Minibinder design against the Vibrio chaperone SicP

Target sequence: MNHELALNRIGEQLGLPLEFDQSNQCMLLLDSHLLVSIKPKSDRWDVTCLLTKVEPEHEHILLKQALLVNNKLNQIEAGYIYFEDNSKALLYVTRIKNVENTEEITTKLTEVINRYEELQSIFQSKELSNEDIVLLRGSEHGY

Starting binder sequence: MYELLPSKPKVIKLSGDDRFEISEDGDTVTLEYKGEEYEIDATVAEFLLYFLKPNVFVLIKRRR

This is the structural model for those sequences.
């Protein structure tokens, strides 16, 4: 499995030299707010993305929203939302398989990042902080 | 909205190229690195500085 070749292909498209660091991860911050961690495993990449910090007064709303979104993510096999209680981070977690196909892995990472951006918009929506939580079942609003 | 950042300014003084300064604006943090300044989302900066503390990370501006 040539994880470095796959990462190099992505780096070429971005115009940046990308490497896995001493902690065996590649940490990307896109557009100032999209934080992405890529960790190579034997047959896959594990990708973790920061959605938001969960403040105590919003915890009920955000965690309920995460459960509703997780149902959809499970249906399309696109990963899951994970709550890290120590840091109060709400994270989007997914896996990219078949990393030996360097062109396919670039496409898959792009899809992950696009989905991550949509999810972050949902969980950082200001309407969620003061509004009802029913927004993914036929609603046009991303809250 | 900015509950990890108090309503009053909190400046985290940067030393060297790997530090961040959090402003009263609360939405962003400025990172100075090798003579250039980069704006970073305040929530991201908090996690980088206090929780993740990565050895290295790469700043990217995507093409639209």
């Amino acid at each position: 499995m040539n994880h470095e070749l796959a990462l190099n292909r992505i780096g070429e498209q971005l115009g940046l030299p990308l490497e896995f660091d001493q902690s065996n991860q590649c940490m990307l911050l896109l557009d100032s707010h999209l934080l992405v961690s890529i960790k190579p495993k034997s047959d896959r990449w594990d990708v973790t993305c920061l959605l938001t910090k969960v403040e105590p007064e919003h915890e009920h709303i955000l965690l309920k929203q995460a459960l509703l979104v997780n149902n959809k993510l499970n249906q399309i096999e696109a990963g899951y939302i994970y709550f890290e209680d120590n840091s109060k981070a709400l994270l989007y977690v997914t896996r990219i398989k078949n990393v030996e196909n360097t062109e396919e892995i670039t496409t898959k990472l792009t899809e992950v990042i696009n989905r991550y951006e949509e999810l972050q918009s949902i969980f950082q929506s200001k309407e969620l902080s003061n509004e009802d939580i029913v927004l993914l079942r036929g609603s046009e609003h991303g809250y | 909205m900015y509950e990890l950042l108090p309503s009053k300014p909190k400046v985290i003084k940067l030393s060297g190229d790997d530090r961040f300064e959090i402003s009263e604006d609360g939405d962003t943090v400025t990172l100075e690195y090798k003579g250039e300044e980069y704006e970073i989302d305040a929530t991201v900066a908090e996690f980088l500085l206090y929780f993740l503390k990565p050895n290295v990370f790469v700043l990217i501006k995507r093409r639209r």

All structures and outcomes described here were computed, not measured.

1. The binder was modified through I60A+R62E, and its predicted affinity fell. Binder I60 had rested against target L16, L28 and L30, while binder R62 formed salt bridges with target D31 and E117. The candidate could not be placed reliably. Alanine offers less hydrophobic surface, and glutamate puts a negative charge near acidic residues, so either mutation may have contributed. The starting design remained the running best.

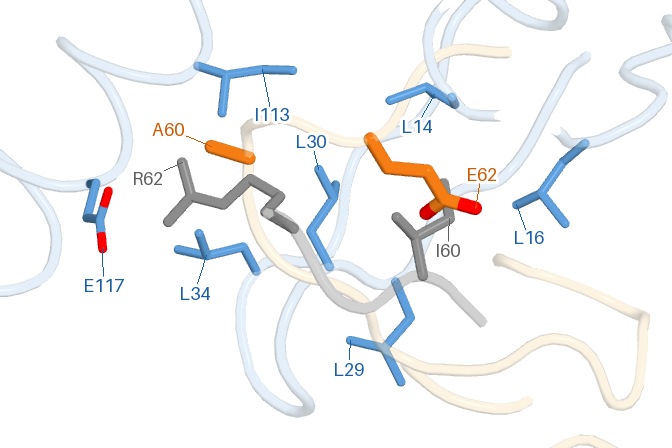
I60A+R62E laid onto the earlier pose near target L16, L30 and E117, with old side chains gray, new ones orange and target residues blue. Each close-up shows one of several predicted models, with close polar atoms joined by dashes; the description keeps to bonds found in a majority of the models.

2. For E3A+I40Y+F57K, binding was expected to be far weaker than the running best's. Binder E3 had no stable contact, but I40 and F57, both on binder strands, lay against target L29. No dependable complex emerged. A bulkier tyrosine or a charged lysine may suit that leucine poorly, though their effects were not separated.

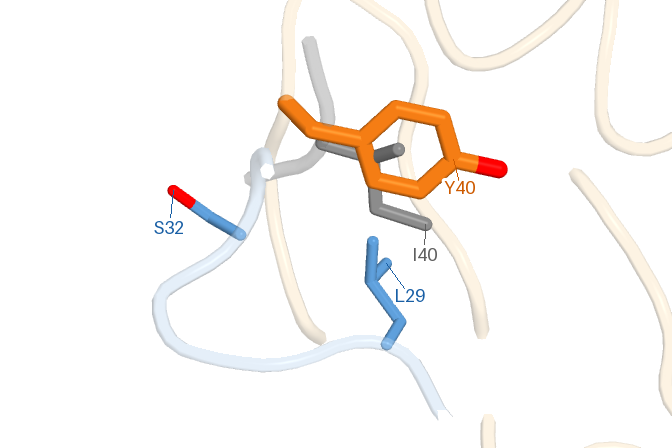
I40Y with target L29 and S32.

3. For predicted binding, E3R+F47M+L48Y was very harmful. In the binder's helix, F47 had touched target L50, K53, S87 and A89, and binder L48 had met target L35. The new binding mode was uncertain. Losing the ring at 47 or adding one at 48 could have spoiled the helix's fit, and the charge reversal at 3 could not be excluded.

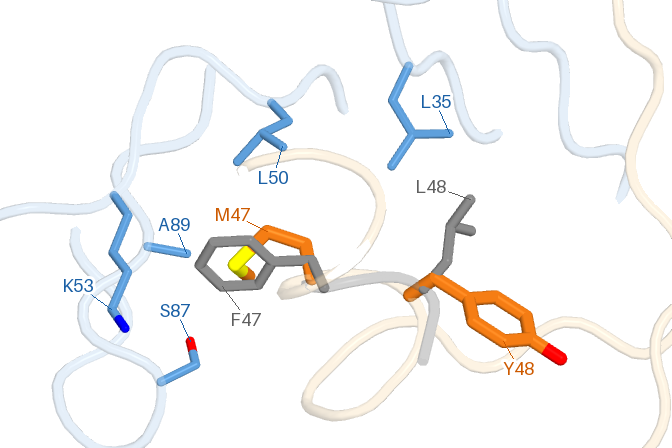
F47M+L48Y with target L35, L50, K53, S87 and A89.

4. The binder carrying I60V roughly matched the running best in modelled binding. Valine kept the backbone hydrogen bonds to target L29 and D31 and the packing against target L16 and L30, but no longer reached target L28. A smaller branched hydrophobic residue apparently sufficed on this strand. The mutation was not adopted here.

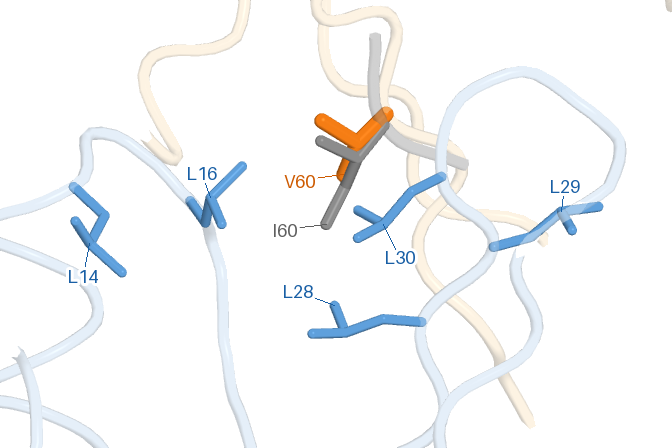
I60V with target L16, L28, L29 and L30.

5. With I60E, the binder's predicted affinity fell sharply, and no reliable pose was found. Binder position 60 had faced target L16, L28 and L30. Since valine was tolerated there, the likely problem was the cost of burying a charge among leucines.

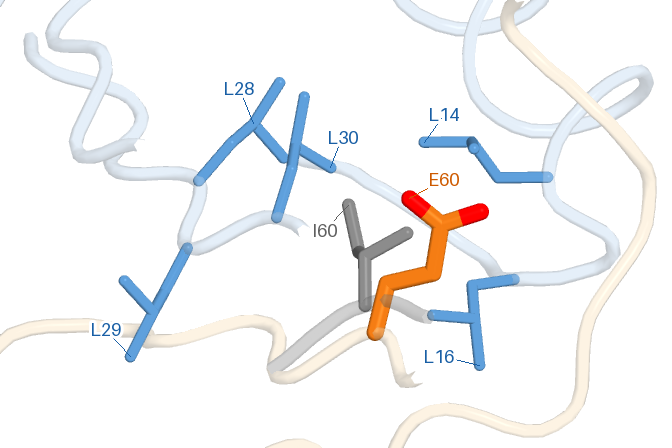
I60E with target L16, L28 and L30.

6. The L4E+I40V+L48T candidate was expected to bind far more weakly than the running best. Binder L4 had no consistent partner, whereas binder I40 and L48 had contacted target L29 and L35, respectively. Shortening these side chains may have thinned the hydrophobic interface, but the pose was uncertain and no single mutation could be blamed.

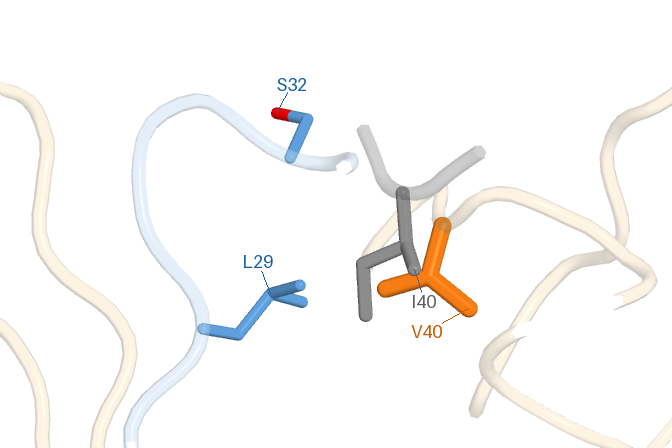
I40V with target L29 and S32.

7. For computed binding, P54L was strongly detrimental. P54, in a binder loop, had only grazed target M27, and the candidate had no trustworthy placement. Leucine may have fitted poorly or altered the loop's shape, but the contacts did not settle the cause.

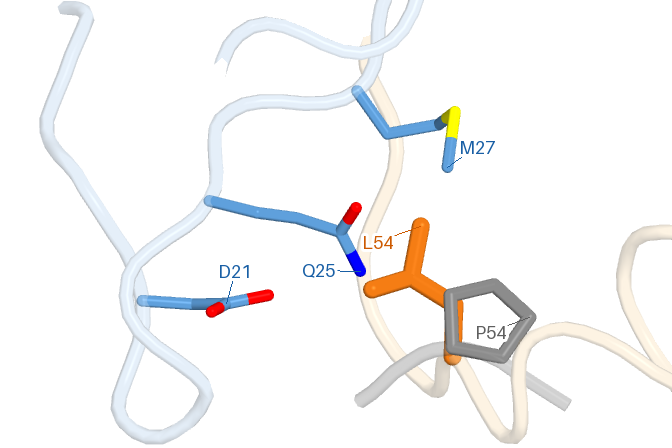
P54L with target D21, Q25 and M27.

8. The binder carrying E39M+V58K underperformed the running best in predicted binding. Binder E39 had made a backbone hydrogen bond to target S32. Binder V58 had paired its backbone with target M27 and L29 while leaning on target L28. Lysine in that hydrophobic setting was a plausible liability, although it was not tested alone and the new pose was unresolved.

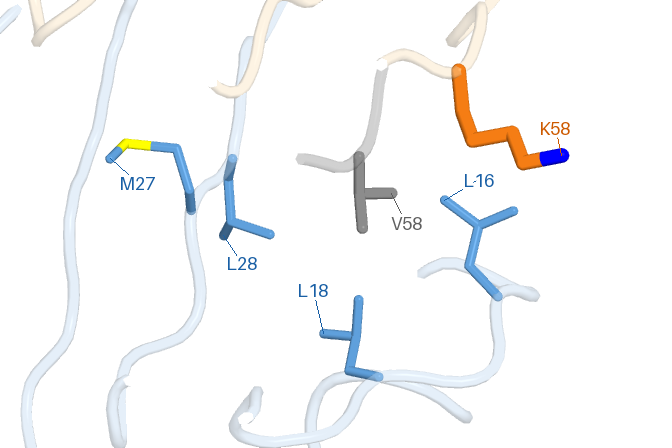
V58K laid onto the earlier pose, with target L16, L18, M27 and L28.

9. The binder was altered through V44Y+V56R+L59M, and its computed affinity dropped steeply. Binder V44 had nestled among target L29, H33 and L35, while binder V56 touched target D21 and binder L59 touched target L29. Tyrosine may have been too large for the space at 44, but without a credible pose or separate tests this remained an inference.

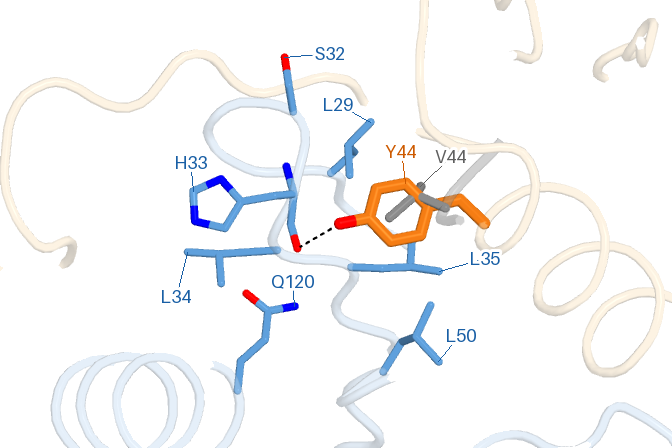
V44Y with target L29, H33 and L35.

10. For P54V, binding was expected to be far stronger than that of the running best, still the starting design. Valine settled against target M27, which proline had only brushed. Binder L48 also reached target M27, and binder F47 gained target L35 and L91 while leaving target K53. Binder V56 lost its contact with target D21. Given the result with leucine, the benefit probably depended on valine's compact shape as well as its hydrophobicity. This candidate became the running best.

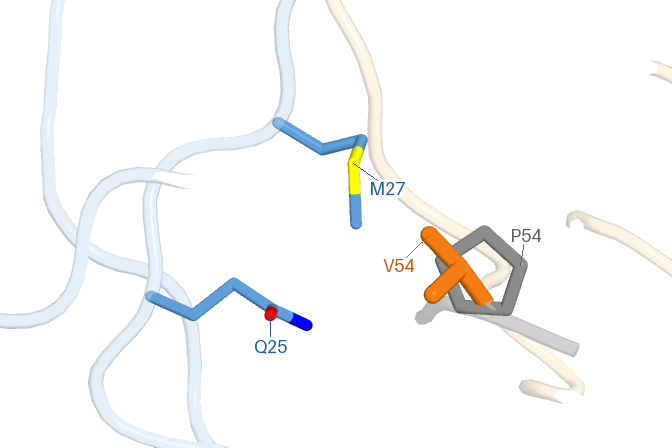
P54V with target Q25 and M27.

11. For modelled binding, L48F was very damaging. Binder L48 had fitted against target M27 and L35, and with phenylalanine the complex could no longer be predicted with confidence. Both residues are hydrophobic, which suggested that the larger, rigid ring was a poor match for the space.

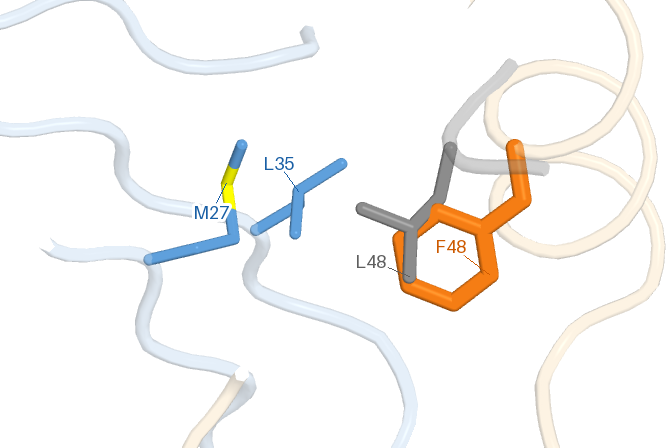
L48F with target M27 and L35.

12. The binder carrying T43I+V54P fell far short of the running best in predicted binding. Binder T43 had rested on target K53, whereas isoleucine only skimmed it and target L50, T52 and Q124. Proline again made marginal contact with target M27, binder L48 lost that methionine, and binder F47 lost target L35. This undoing of earlier gains pointed to the reversion, though T43I may have contributed.

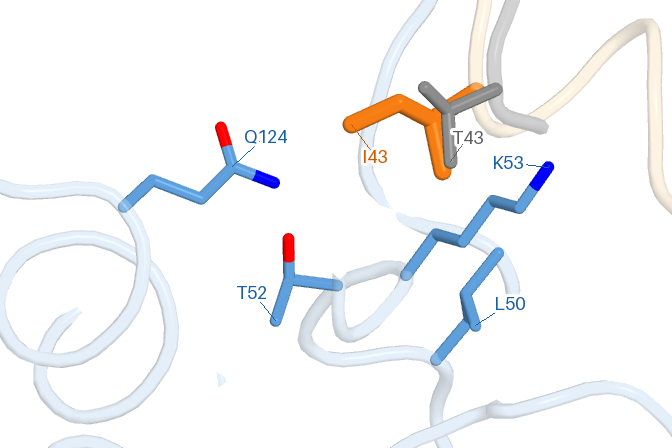
T43I with target L50, T52, K53 and Q124.

13. With R62Y, the binder's predicted affinity declined. Tyrosine preserved the packing against target L30 and D31 and the backbone hydrogen bond to D31, but could not form the salt bridges to target D31 and E117. A new backbone hydrogen bond between binder Y2 and target N114 apparently did not make up for the missing charge.

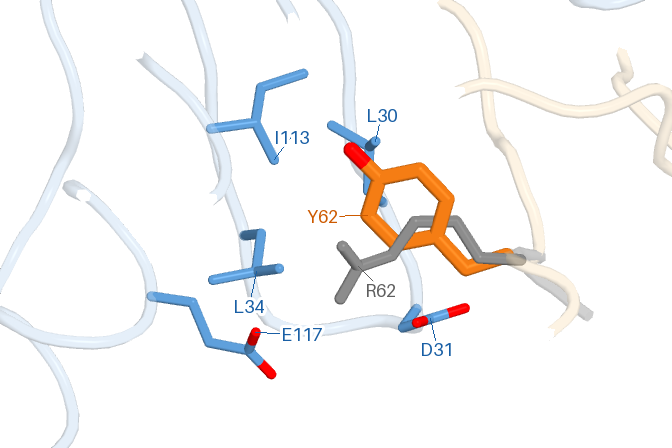
R62Y with target L30, D31 and E117.

14. The P6A+F47Y candidate was expected to bind more strongly than the running best. In a binder loop, A6 packed against target L14, which proline had scarcely reached. Binder Y47 kept the ring's contacts with target L35, L50, S87, A89 and L91, and binder V58 gained target L16. Closer hydrophobic packing may explain the gain, but neither mutation was isolated. Both were carried forward alongside P54V.

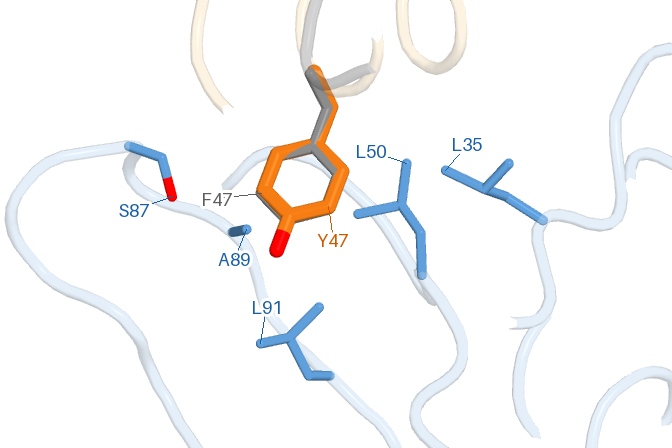
F47Y with target L35, L50, S87, A89 and L91.

15. For predicted binding, R62L was very harmful. Leucine lost the salt bridges to target D31 and E117 and, unlike tyrosine, held no lasting contact. The binder shifted: its P9 moved from target L16 to L30 and its K10 bonded to target D31, while its A6 and E39 lost target L14 and S32, respectively. Arginine therefore seemed to help anchor the pose.

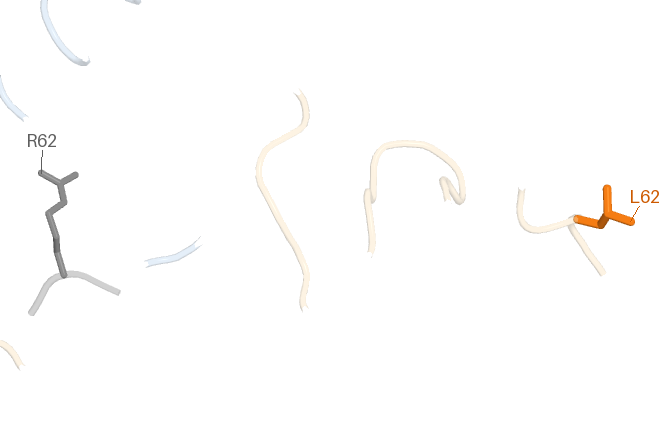
R62L, with the old binder laid onto the new pose.

16. The binder carrying Y2R+P9A+I60V outperformed the running best in modelled binding. Binder Y2 had hardly touched target T110, whereas arginine formed a salt bridge with target D31 and a backbone hydrogen bond to target N114. Binder A9 stayed against target L16. Binder V60 kept its backbone pairing and its contacts with target L14 and L30, but lost target L28. Binder F57 and R62 also left target L29 and L30, respectively. The added charge pair was a plausible source of the gain, though it was not tested alone. All three mutations were kept.

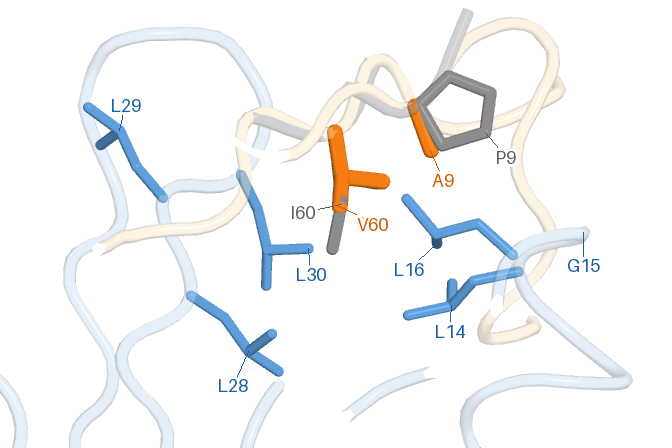
I60V+P9A with target L14, L16, L28 and L30.

The best design overall carried Y2R+P6A+P9A+F47Y+P54V+I60V. It had a confidently modelled interface and was predicted to bind far better than the starting design.

Final binder sequence: MRELLASKAKVIKLSGDDRFEISEDGDTVTLEYKGEEYEIDATVAEYLLYFLKVNVFVLVKRRR

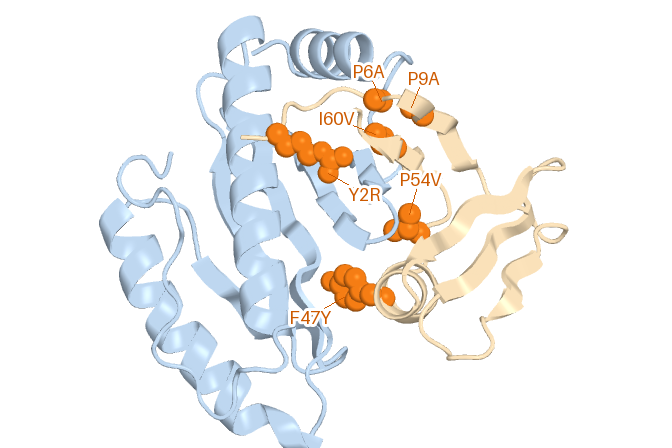
The whole final complex, with the target pale blue, the binder pale orange and side chains that differ from the start as orange spheres.

The predictions favored a binder strand whose backbone, at positions 58 and 60, paired with target M27, L29 and D31, with hydrophobic side chains covering the nearby leucines. Isoleucine or valine served at 60. On the binder's helix, the best design had valine at 44, an aromatic ring at 47 and leucine at 48, all meeting target L35. Valine at binder position 54, against target M27, gave the clearest single gain. Arginine was preferred at binder position 62, facing target D31 and E117, and another arginine at 2 and alanine at 6 accompanied further gains.

The predictions argued against glutamate at 60, phenylalanine at 48, leucine or proline at 54, and loss of the positive charge at 62. Less certainly, because these came with other mutations, they also disfavored lysine at 57 or 58, tyrosine at 40, 44 or 48, and shrinking the side chain at 40 or 48.